Mutating an antibody Fv against a lipocalin-like protein

The binder covers a surface of helices, strands and loops, where hydrophobic patches lie among lysines and acidic residues. The target is a lipocalin-like domain-containing protein from an unclassified Undibacterium. Nothing here is measured in a lab: the structures are predicted, and each effect is judged from those predictions.

Target: MLALMVICPGYAFSLESAIKDKEQLLIGTWLKGLTAEIAALSADKLALYKSSSPLGEVVQYKADHSFVMYPPCGKKAEDLRKLGLSFIEGTWKINDAGDLVSEVSNKGKVFTQVSKIDWINEQLVLTIGKPGTGDRMGKYFGKFPPQCS

Starting Fv: VH: EVQLQESGPSLVKPSQTLSLTCSVTGDSINIGEVSWIRKFPGNKLEYMGYINKIGFKEYHPSLKSRISITRDTSKNQYYLQLNSVTTEDTATYYCASESLEVWGAGTTVTVSS VL: DIVLTQSPATLSVTPGDSVSLSCRASQSIFLSLHWYQQKSHESPRLLIKYLDDLESGIPSRFSGSGSGTDFTLSINSVETEDFGMYFCQQDQNALQTFGGGTKLEIK

Predicted structure:
């Protein structure tokens, strides 16, 4: 007579599956500020925004839980390059609350940022603090790593 | 050596629209973006928003329903419009260059009946 | 939004004293903490960007430090021209914010 063991894995399995689903949505390369307003720009300005010299942040979240972030082209990229930081590298994870935890080390100090993750109209939205104040990002289609002209 | 200067009315009545101009001189052909910042009585600073060289704009969420930032590249001028003002909009208004490195002299606007 | 809390609100010193001004962020910010000076009847002036990178033309008596959520502006041997307001500012995300300021005044 085979004894049926009823195991209730629903909470632990559901949490693990929800985290994994969020990870799959996050993995990729993103450009800050790809909105309907950007789509309405002239062809020259739109090409510049979507090209290898982007005027927004470009961030790539990798499956190995590393990330790299490039500042917008212009003064920010110039300043960070002079500091030896042409890009910022770090690690990421999704915590049990479903939030993005990002960690960066600089000069022996660890910096940690926690962000709420939303997916709205094919845009990644990362929010620190108040709802509705998040950074809106869209899929990046330019060369990676981005190059400033 | 970029120079920025704000201009506009010093007095605006409640419920009216505040309109300010930022005039850019010097090596202005290379200015990338202009930001607007205001300082309230009591020395509190508020970042209001910006417009960049491709026309992309972002605004402070509390102002988003009544603010507009625009530009005229042929005149090297940038504009701030704030609708439906109240006495709480009384402040000194500044325009600033990319990364807030260069600031205009500021213009004080009083909202009063 | 990221709240920046500056302390003390007022710091009274004699020229020649060395001082430290505090800025605390409500959440960790990476490198995007900057310091401004505003003297009476003047516009703000950028002093330090990215924690500790001194802006060109700013005297070497100014320095910045910090980690995590706690940041410090230091002035070694205050000069009479240094009195005024000091603000920290962050631009880690699109909603940029300023601290409430520290007034540095003569004792």
């Amino acid at each position: 007579m085979l004894a049926l063991m009823v195991i209730c894995p629903g909470y632990a399995f559901s949490l693990e599956s929800a985290i994994k689903d969020k990870e799959q949505l996050l993995i990729g390369t993103w450009l800050k500020g790809l909105t309907a307003e950007i789509a309405a720009l002239s062809a020259d300005k739109l090409a510049l925004y979507k090209s290898s010299s982007p005027l927004g942040e470009v961030v790539q979240y990798k499956a190995d839980h590393s990330f790299v972030m490039y500042p917008p082209c212009g003064k920010k990229a110039e300043d960070l390059r002079k500091l030896g930081l042409s890009f910022i590298e770090g690690t990421w994870k999704i915590n049990d609350a479903g939030d993005l935890v990002s960690e960066v080390s600089n000069k022996g100090k660890v910096f940690t940022q926690v962000s709420k993750i939303d997916w709205i109209n094919e845009q990644l939205v990362l929010t620190i603090g108040k709802p509705g104040t998040g950074d809106r990002m869209g899929k990046y289609f330019g060369k990676f790593p981005p190059q400033c002209s | 050596e970029v120079q920025l200067q704000e201009s506009g009315p010093s007095l605006v009545k409640p419920s009216q629209t505040l309109s300010l101009t930022c005039s850019v001189t010097g090596d202005s052909i290379n200015i990338g973006e202009v930001s607007w910042i205001r300082k309230f009585p009591g020395n509190k600073l508020e970042y209001m928003g910006y417009i960049n060289k491709i026309g992309f704009k972002e605004y402070h969420p509390s102002l988003k329903s009544r603010i507009s930032i625009t530009r005229d590249t042929s005149k090297n001028q940038y504009y701030l419009q704030l609708n439906s003002v109240t006495t709480e909009d009384t402040a000194t208004y500044y325009c600033a260059s990319e990364s807030l490195e260069v600031w205009g002299a500021g213009t004080t606007v009083t909202v009063s009946s | 939004d990221i709240v920046l809390t500056q302390s003390p609100a007022t710091l009274s010193v004699t020229p020649g004293d060395s001082v430290s001004l505090s800025c605390r962020a409500s959440q960790s910010i990476f490198l995007s903490l900057h310091w401004y000076q505003q003297k009476s009847h003047e516009s703000p002036r950028l002093l330090i960007k990215y924690l500790d990178d001194l802006e060109s033309g700013i005297p070497s008596r100014f320095s910045g430090s910090g980690s995590g959520t706690d940041f410090t502006l230091s002035i070694n041997s205050v000069e009479t021209e240094d009195f005024g307001m000091y603000f920290c500012q962050q631009d880690q995300n699109a909603l940029q914010t300023f601290g409430g300021g520290t007034k540095l005044e003569i004792k």

Positions run sequentially along each chain, not by an antibody numbering scheme. Each step mutates the incumbent, the best design so far, and is compared with it.

Step 1. The light chain takes K to V at position 49 and Y to D at position 50. Computed binding goes down sharply. Light K49 forms a salt bridge with target D79, and light Y50 rests on that helix's D79, L80 and L83. The mutant has no reliable pose, but removing the bridge and placing an acid near target D79 are both plausible costs.

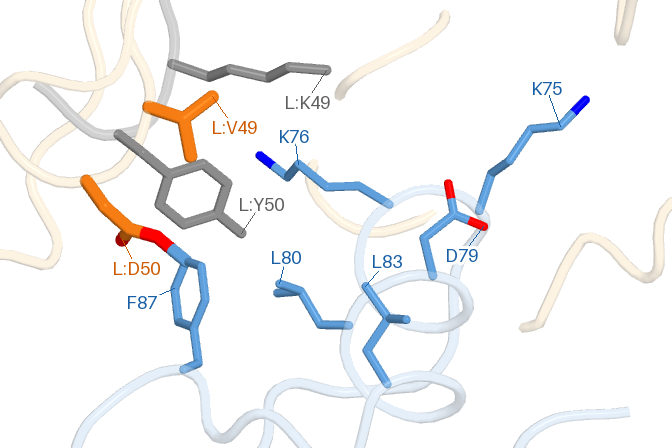
Light K49V and Y50D near target D79, L80 and L83, with old side chains gray, new ones orange and target residues blue, as in every close-up. Here and below, any dashes link polar atoms that lie close in one sampled model; the text goes by what most predictions agree on, which may be fewer bonds.

Step 2. Light Y to R at position 50, with light D to S at position 53, is predicted to bind far worse. Both original residues touch target L83, and the mutant cannot be placed with confidence. Both charged replacements for light Y50 lose, suggesting that the helix's leucines prefer a ring, though neither is tested alone.

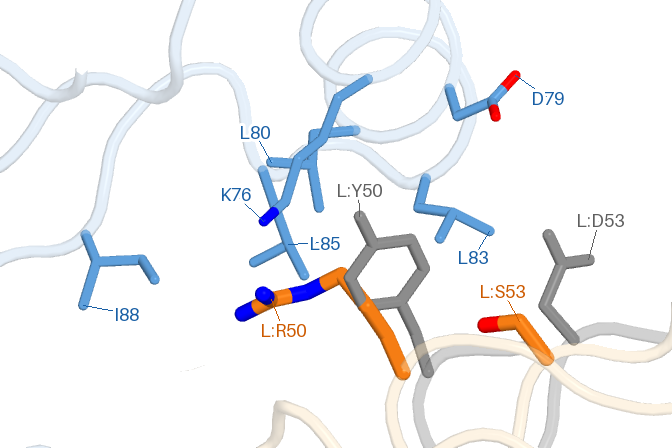
Light Y50R and D53S beside target D79, L80 and L83.

Step 3. Two light mutations, F to M at position 30 and N to L at position 93, are expected to hurt. Light F30 lies against target V104, F111 and Q113, while light N93 only grazes the target. The new pose is uncertain, but flexible methionine may fit this strand surface less well than a flat ring.

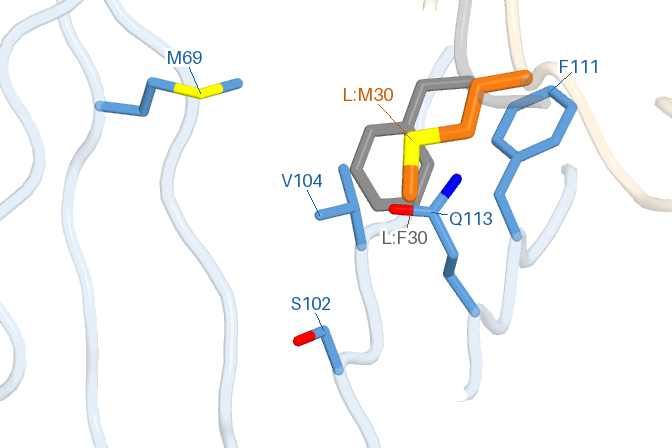
Light F30M with target V104, F111 and Q113.

Step 4. With heavy F to Y at position 56 and light N to D at position 93, computed binding goes down. The tyrosine keeps target I38 and trades G33 for T35. The aspartate sits near target D135, which may repel it. Light D91 also loses its salt bridge to target K76, and light A94 its backbone hydrogen bond to D135.

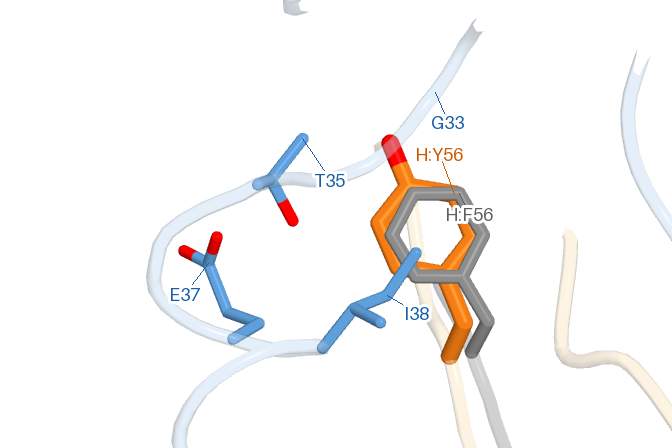
Heavy F56Y near target G33, T35 and I38.

Step 5. In the heavy chain, N to D at position 52 and I to L at position 54 are predicted to weaken binding. Heavy N52 skims target L55, whereas heavy I54 nestles against L41, K45, Y49 and L55. Isoleucine's branching may suit this mostly hydrophobic patch, but no dependable pose is available to check.

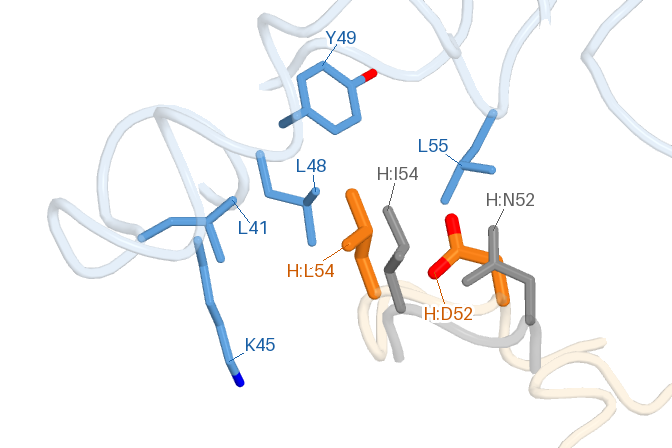
Heavy N52D and I54L by target L41, K45, Y49 and L55.

Step 6. Heavy E to D at position 101, paired with light N to L at position 93, is predicted to bind worse. The glutamate's salt bridge with target K75 disappears, probably because aspartate is one carbon shorter. Light L93 settles against target I128, but light I2 loses contact there. The starting design remains the incumbent.

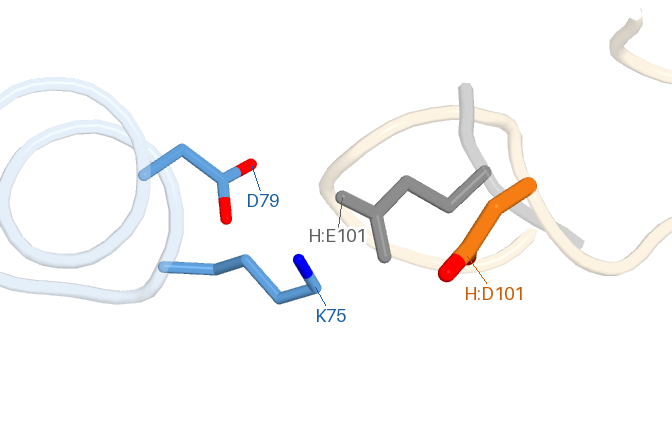
Heavy E101D beside target K75 and D79.

Step 7. Heavy F to L at position 56 and light I to F at position 29 are predicted to strengthen binding greatly. Heavy L56 keeps target I38 and exchanges G33 for Y49, perhaps fitting these helices better than a ring. Light F29 only brushes target F111 and Q113, yet light D1 gains hydrogen bonds to the target loop at K130 and T133. Either mutation could be responsible, and both enter the incumbent.

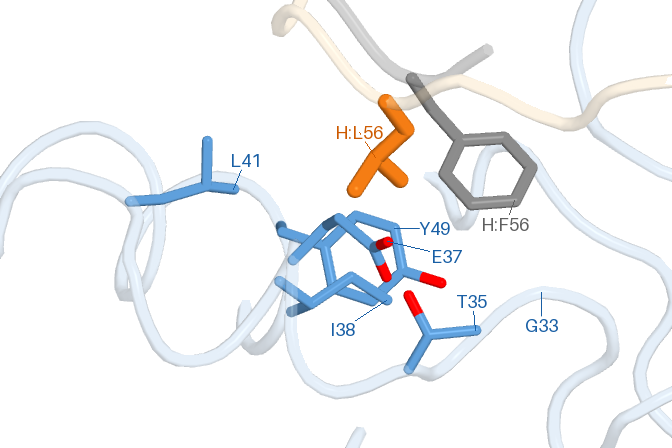
Heavy F56L with target G33, I38 and Y49.

Step 8. Heavy E to S at position 98 comes with light D to L at position 91, and computed binding goes down steeply. Heavy E98 hydrogen-bonds to the backbone of target K75, and light D91 forms a salt bridge with K76. The mutant's placement is unreliable, but stripping acids from beside these lysines is a likely cause.

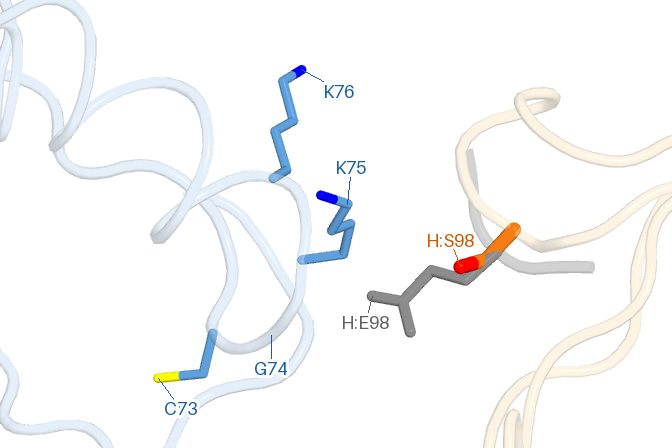
Heavy E98S next to target G74, K75 and K76.

Step 9. Heavy G to D at position 55 and light L to F at position 31 are expected to help. Where glycine makes no lasting contact, heavy D55 forms a salt bridge with target K45. Light L31 rests on target L85 alone, while the larger ring also reaches I88, V104, N106 and F111. Light D91 gives up a backbone hydrogen bond to target K76. Both mutations are kept.

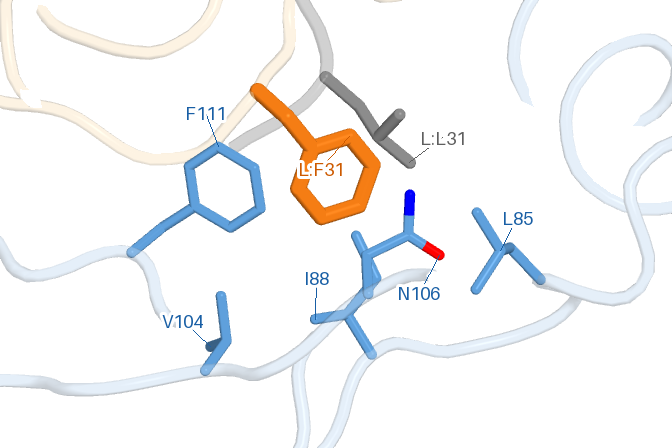
Light L31F among target L85, I88, V104, N106 and F111.

Step 10. The light chain takes F to I at position 31 and L to A at position 51, and is predicted to bind much worse. The isoleucine hardly reaches target L85 and N106, the alanine loses the leucine's contact with target F111, and the pose shifts. Smaller side chains apparently leave this hydrophobic patch underfilled.

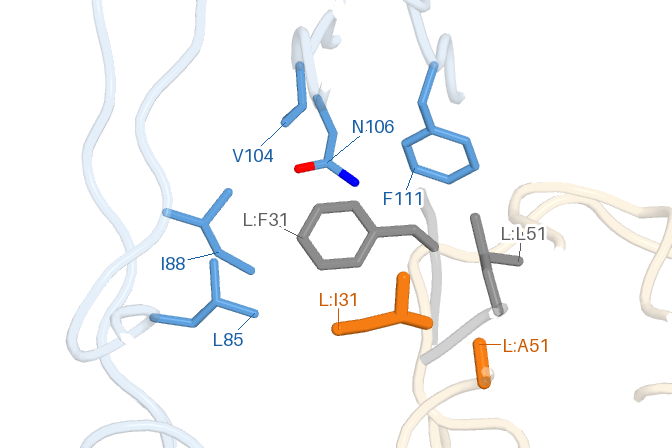
Light F31I and L51A near target L85, N106 and F111.

Step 11. Heavy S to Q at position 99, plus light S to L at position 28, is expected to hurt badly. The glutamine packs against target K75 and K76, and the leucine against F111, T112 and Q113. However, the serine's hydrogen bond to the target T112 backbone goes, as do light D1 and I2 contacts with target I128. Added bulk may disturb an already close fit.

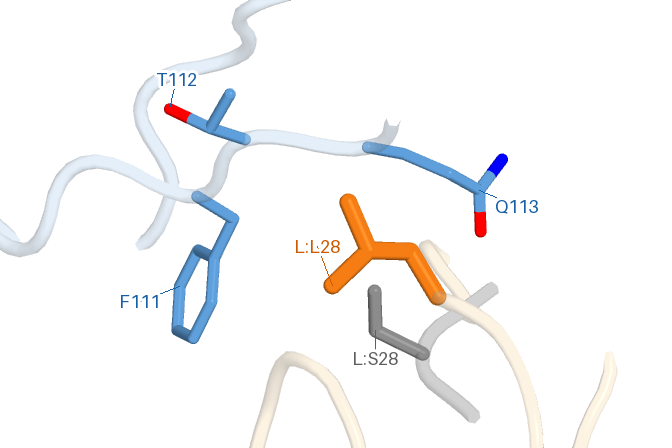
Light S28L by target F111, T112 and Q113, with the old binder laid onto the new pose.

Step 12. Heavy N to D at position 52 and heavy D to W at position 55 leave computed binding about level, so the incumbent stays. Heavy position 52 still just skims target L55. The tryptophan replaces the salt bridge to target K45 with packing, so that bridge seems dispensable. Tolerance of heavy D52 here also points to heavy L54 as the problem in step 5, although the backgrounds differ.

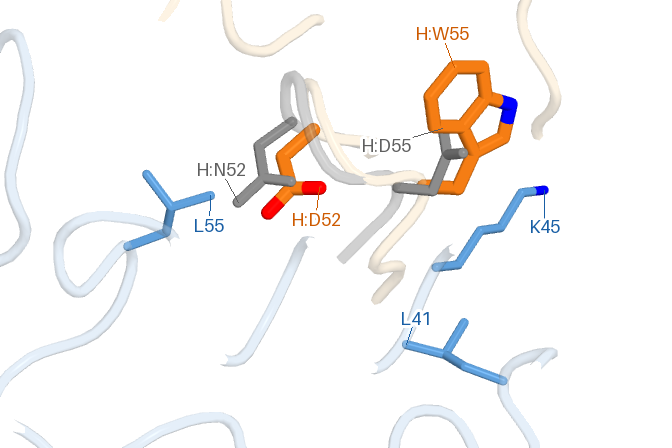
Heavy N52D and D55W near target K45 and L55.

Step 13. Heavy K to Y at position 57 and light N to H at position 93 are predicted to make little difference. Heavy position 57 stays marginal, grazing target E37. The histidine gives up the asparagine's hydrogen bond to target Q113 and bonds to D135 and the I128 backbone, possibly an even trade. Neither mutation is kept.

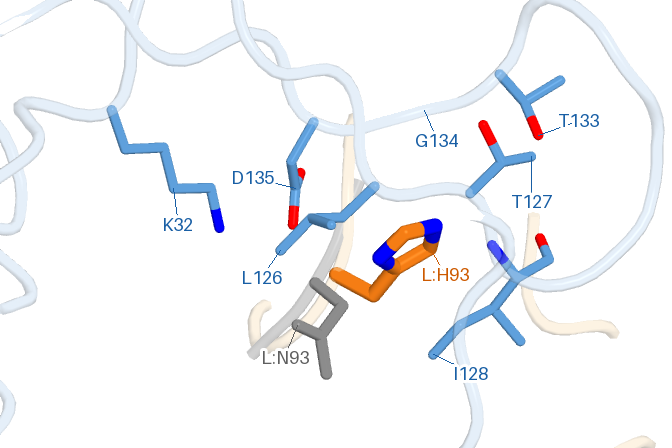
Light N93H with target T127, I128 and D135.

Step 14. With light S to F at position 32 and light Q to N at position 92, computed binding goes up. The serine has no steady contact, whereas the ring packs against target M69 and I88, extending the hydrophobic cover. The shorter amide turns a glancing contact with target Q113 into a hydrogen bond, and light D91 regains its backbone bond to target K76. The pair joins the incumbent.

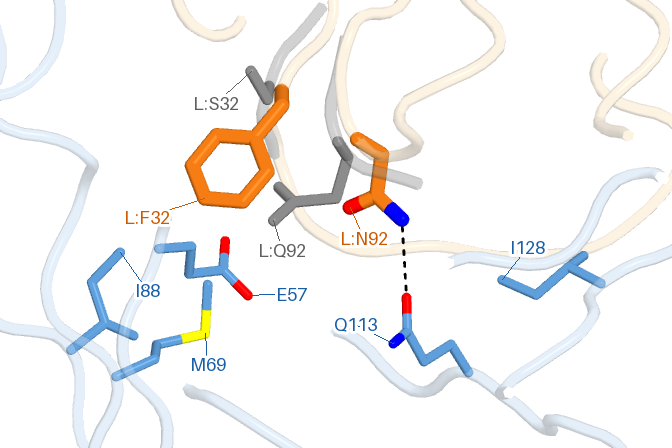
Light S32F and Q92N beside target M69, I88 and Q113.

Step 15. Light F to L at position 30 and light D to K at position 53 are predicted to weaken binding. In the incumbent, light F30 spans target F67, M69, S102, V104, F111 and Q113, while leucine retains only V104, F111 and Q113. The lysine still touches target L83 but brings positive charge near K107. Lost packing and repulsion may both contribute.

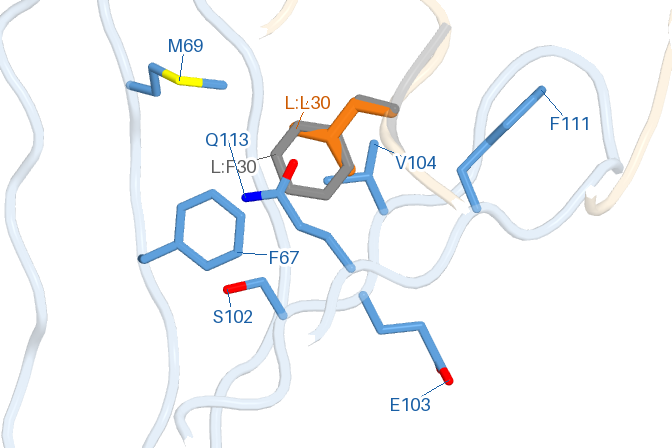
Light F30L against target F67, M69, S102, V104, F111 and Q113.

Step 16. Light F to Q at position 30, with light N to R at position 93, is predicted to bind far worse. The glutamine touches only target V104. The arginine gains a salt bridge with target D135, but light D1 loses contacts with target K130 and T133. Every replacement of light F30 accompanies a loss, which suggests that the ring matters.

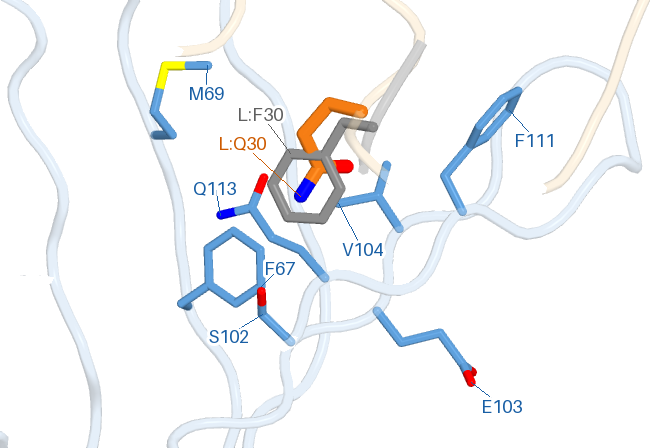
Light F30Q near target M69, V104 and F111.

The best design is the incumbent from step 14, predicted to bind far better than the start, with a confidently modelled interface. It carries heavy D55 and L56, and light F29, F31, F32 and N92.

Final Fv: VH: EVQLQESGPSLVKPSQTLSLTCSVTGDSINIGEVSWIRKFPGNKLEYMGYINKIDLKEYHPSLKSRISITRDTSKNQYYLQLNSVTTEDTATYYCASESLEVWGAGTTVTVSS VL: DIVLTQSPATLSVTPGDSVSLSCRASQSFFFFLHWYQQKSHESPRLLIKYLDDLESGIPSRFSGSGSGTDFTLSINSVETEDFGMYFCQQDNNALQTFGGGTKLEIK

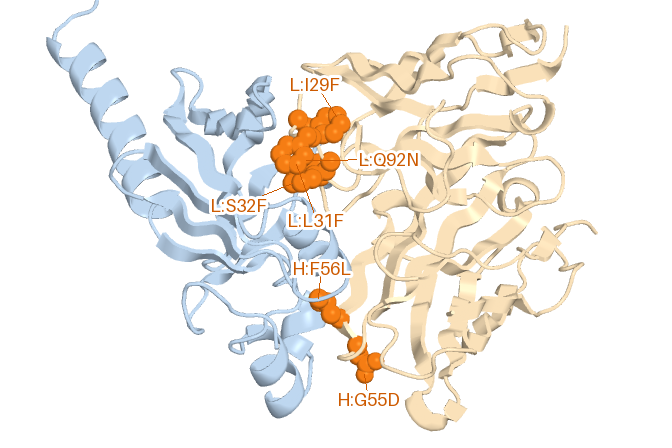
The whole final complex, with the target pale blue, the binder pale orange and side chains that differ from the start as orange spheres.

Since mutations come in pairs, single-position preferences are inferences. The predictions favor aromatic rings at light 30, 31 and 32 over the target patch around M69, I88, V104 and F111, with light L51 alongside and light Y50 on target L80 and L83. On the helices around target I38 and Y49, they favor the aliphatic heavy I54 and L56.

Around these patches, they favor acids at heavy 98, heavy 101 and light 91 facing target K75 and K76, and light K49 opposite target D79. Small hydrogen-bonding residues suit light 28 and 92, while heavy 55 accepts either aspartate or tryptophan. They argue against shrinking the light-chain rings, shortening heavy E101, placing like charges near target D79, K107 or D135, and adding bulk at the expense of hydrogen bonds to the target backbone.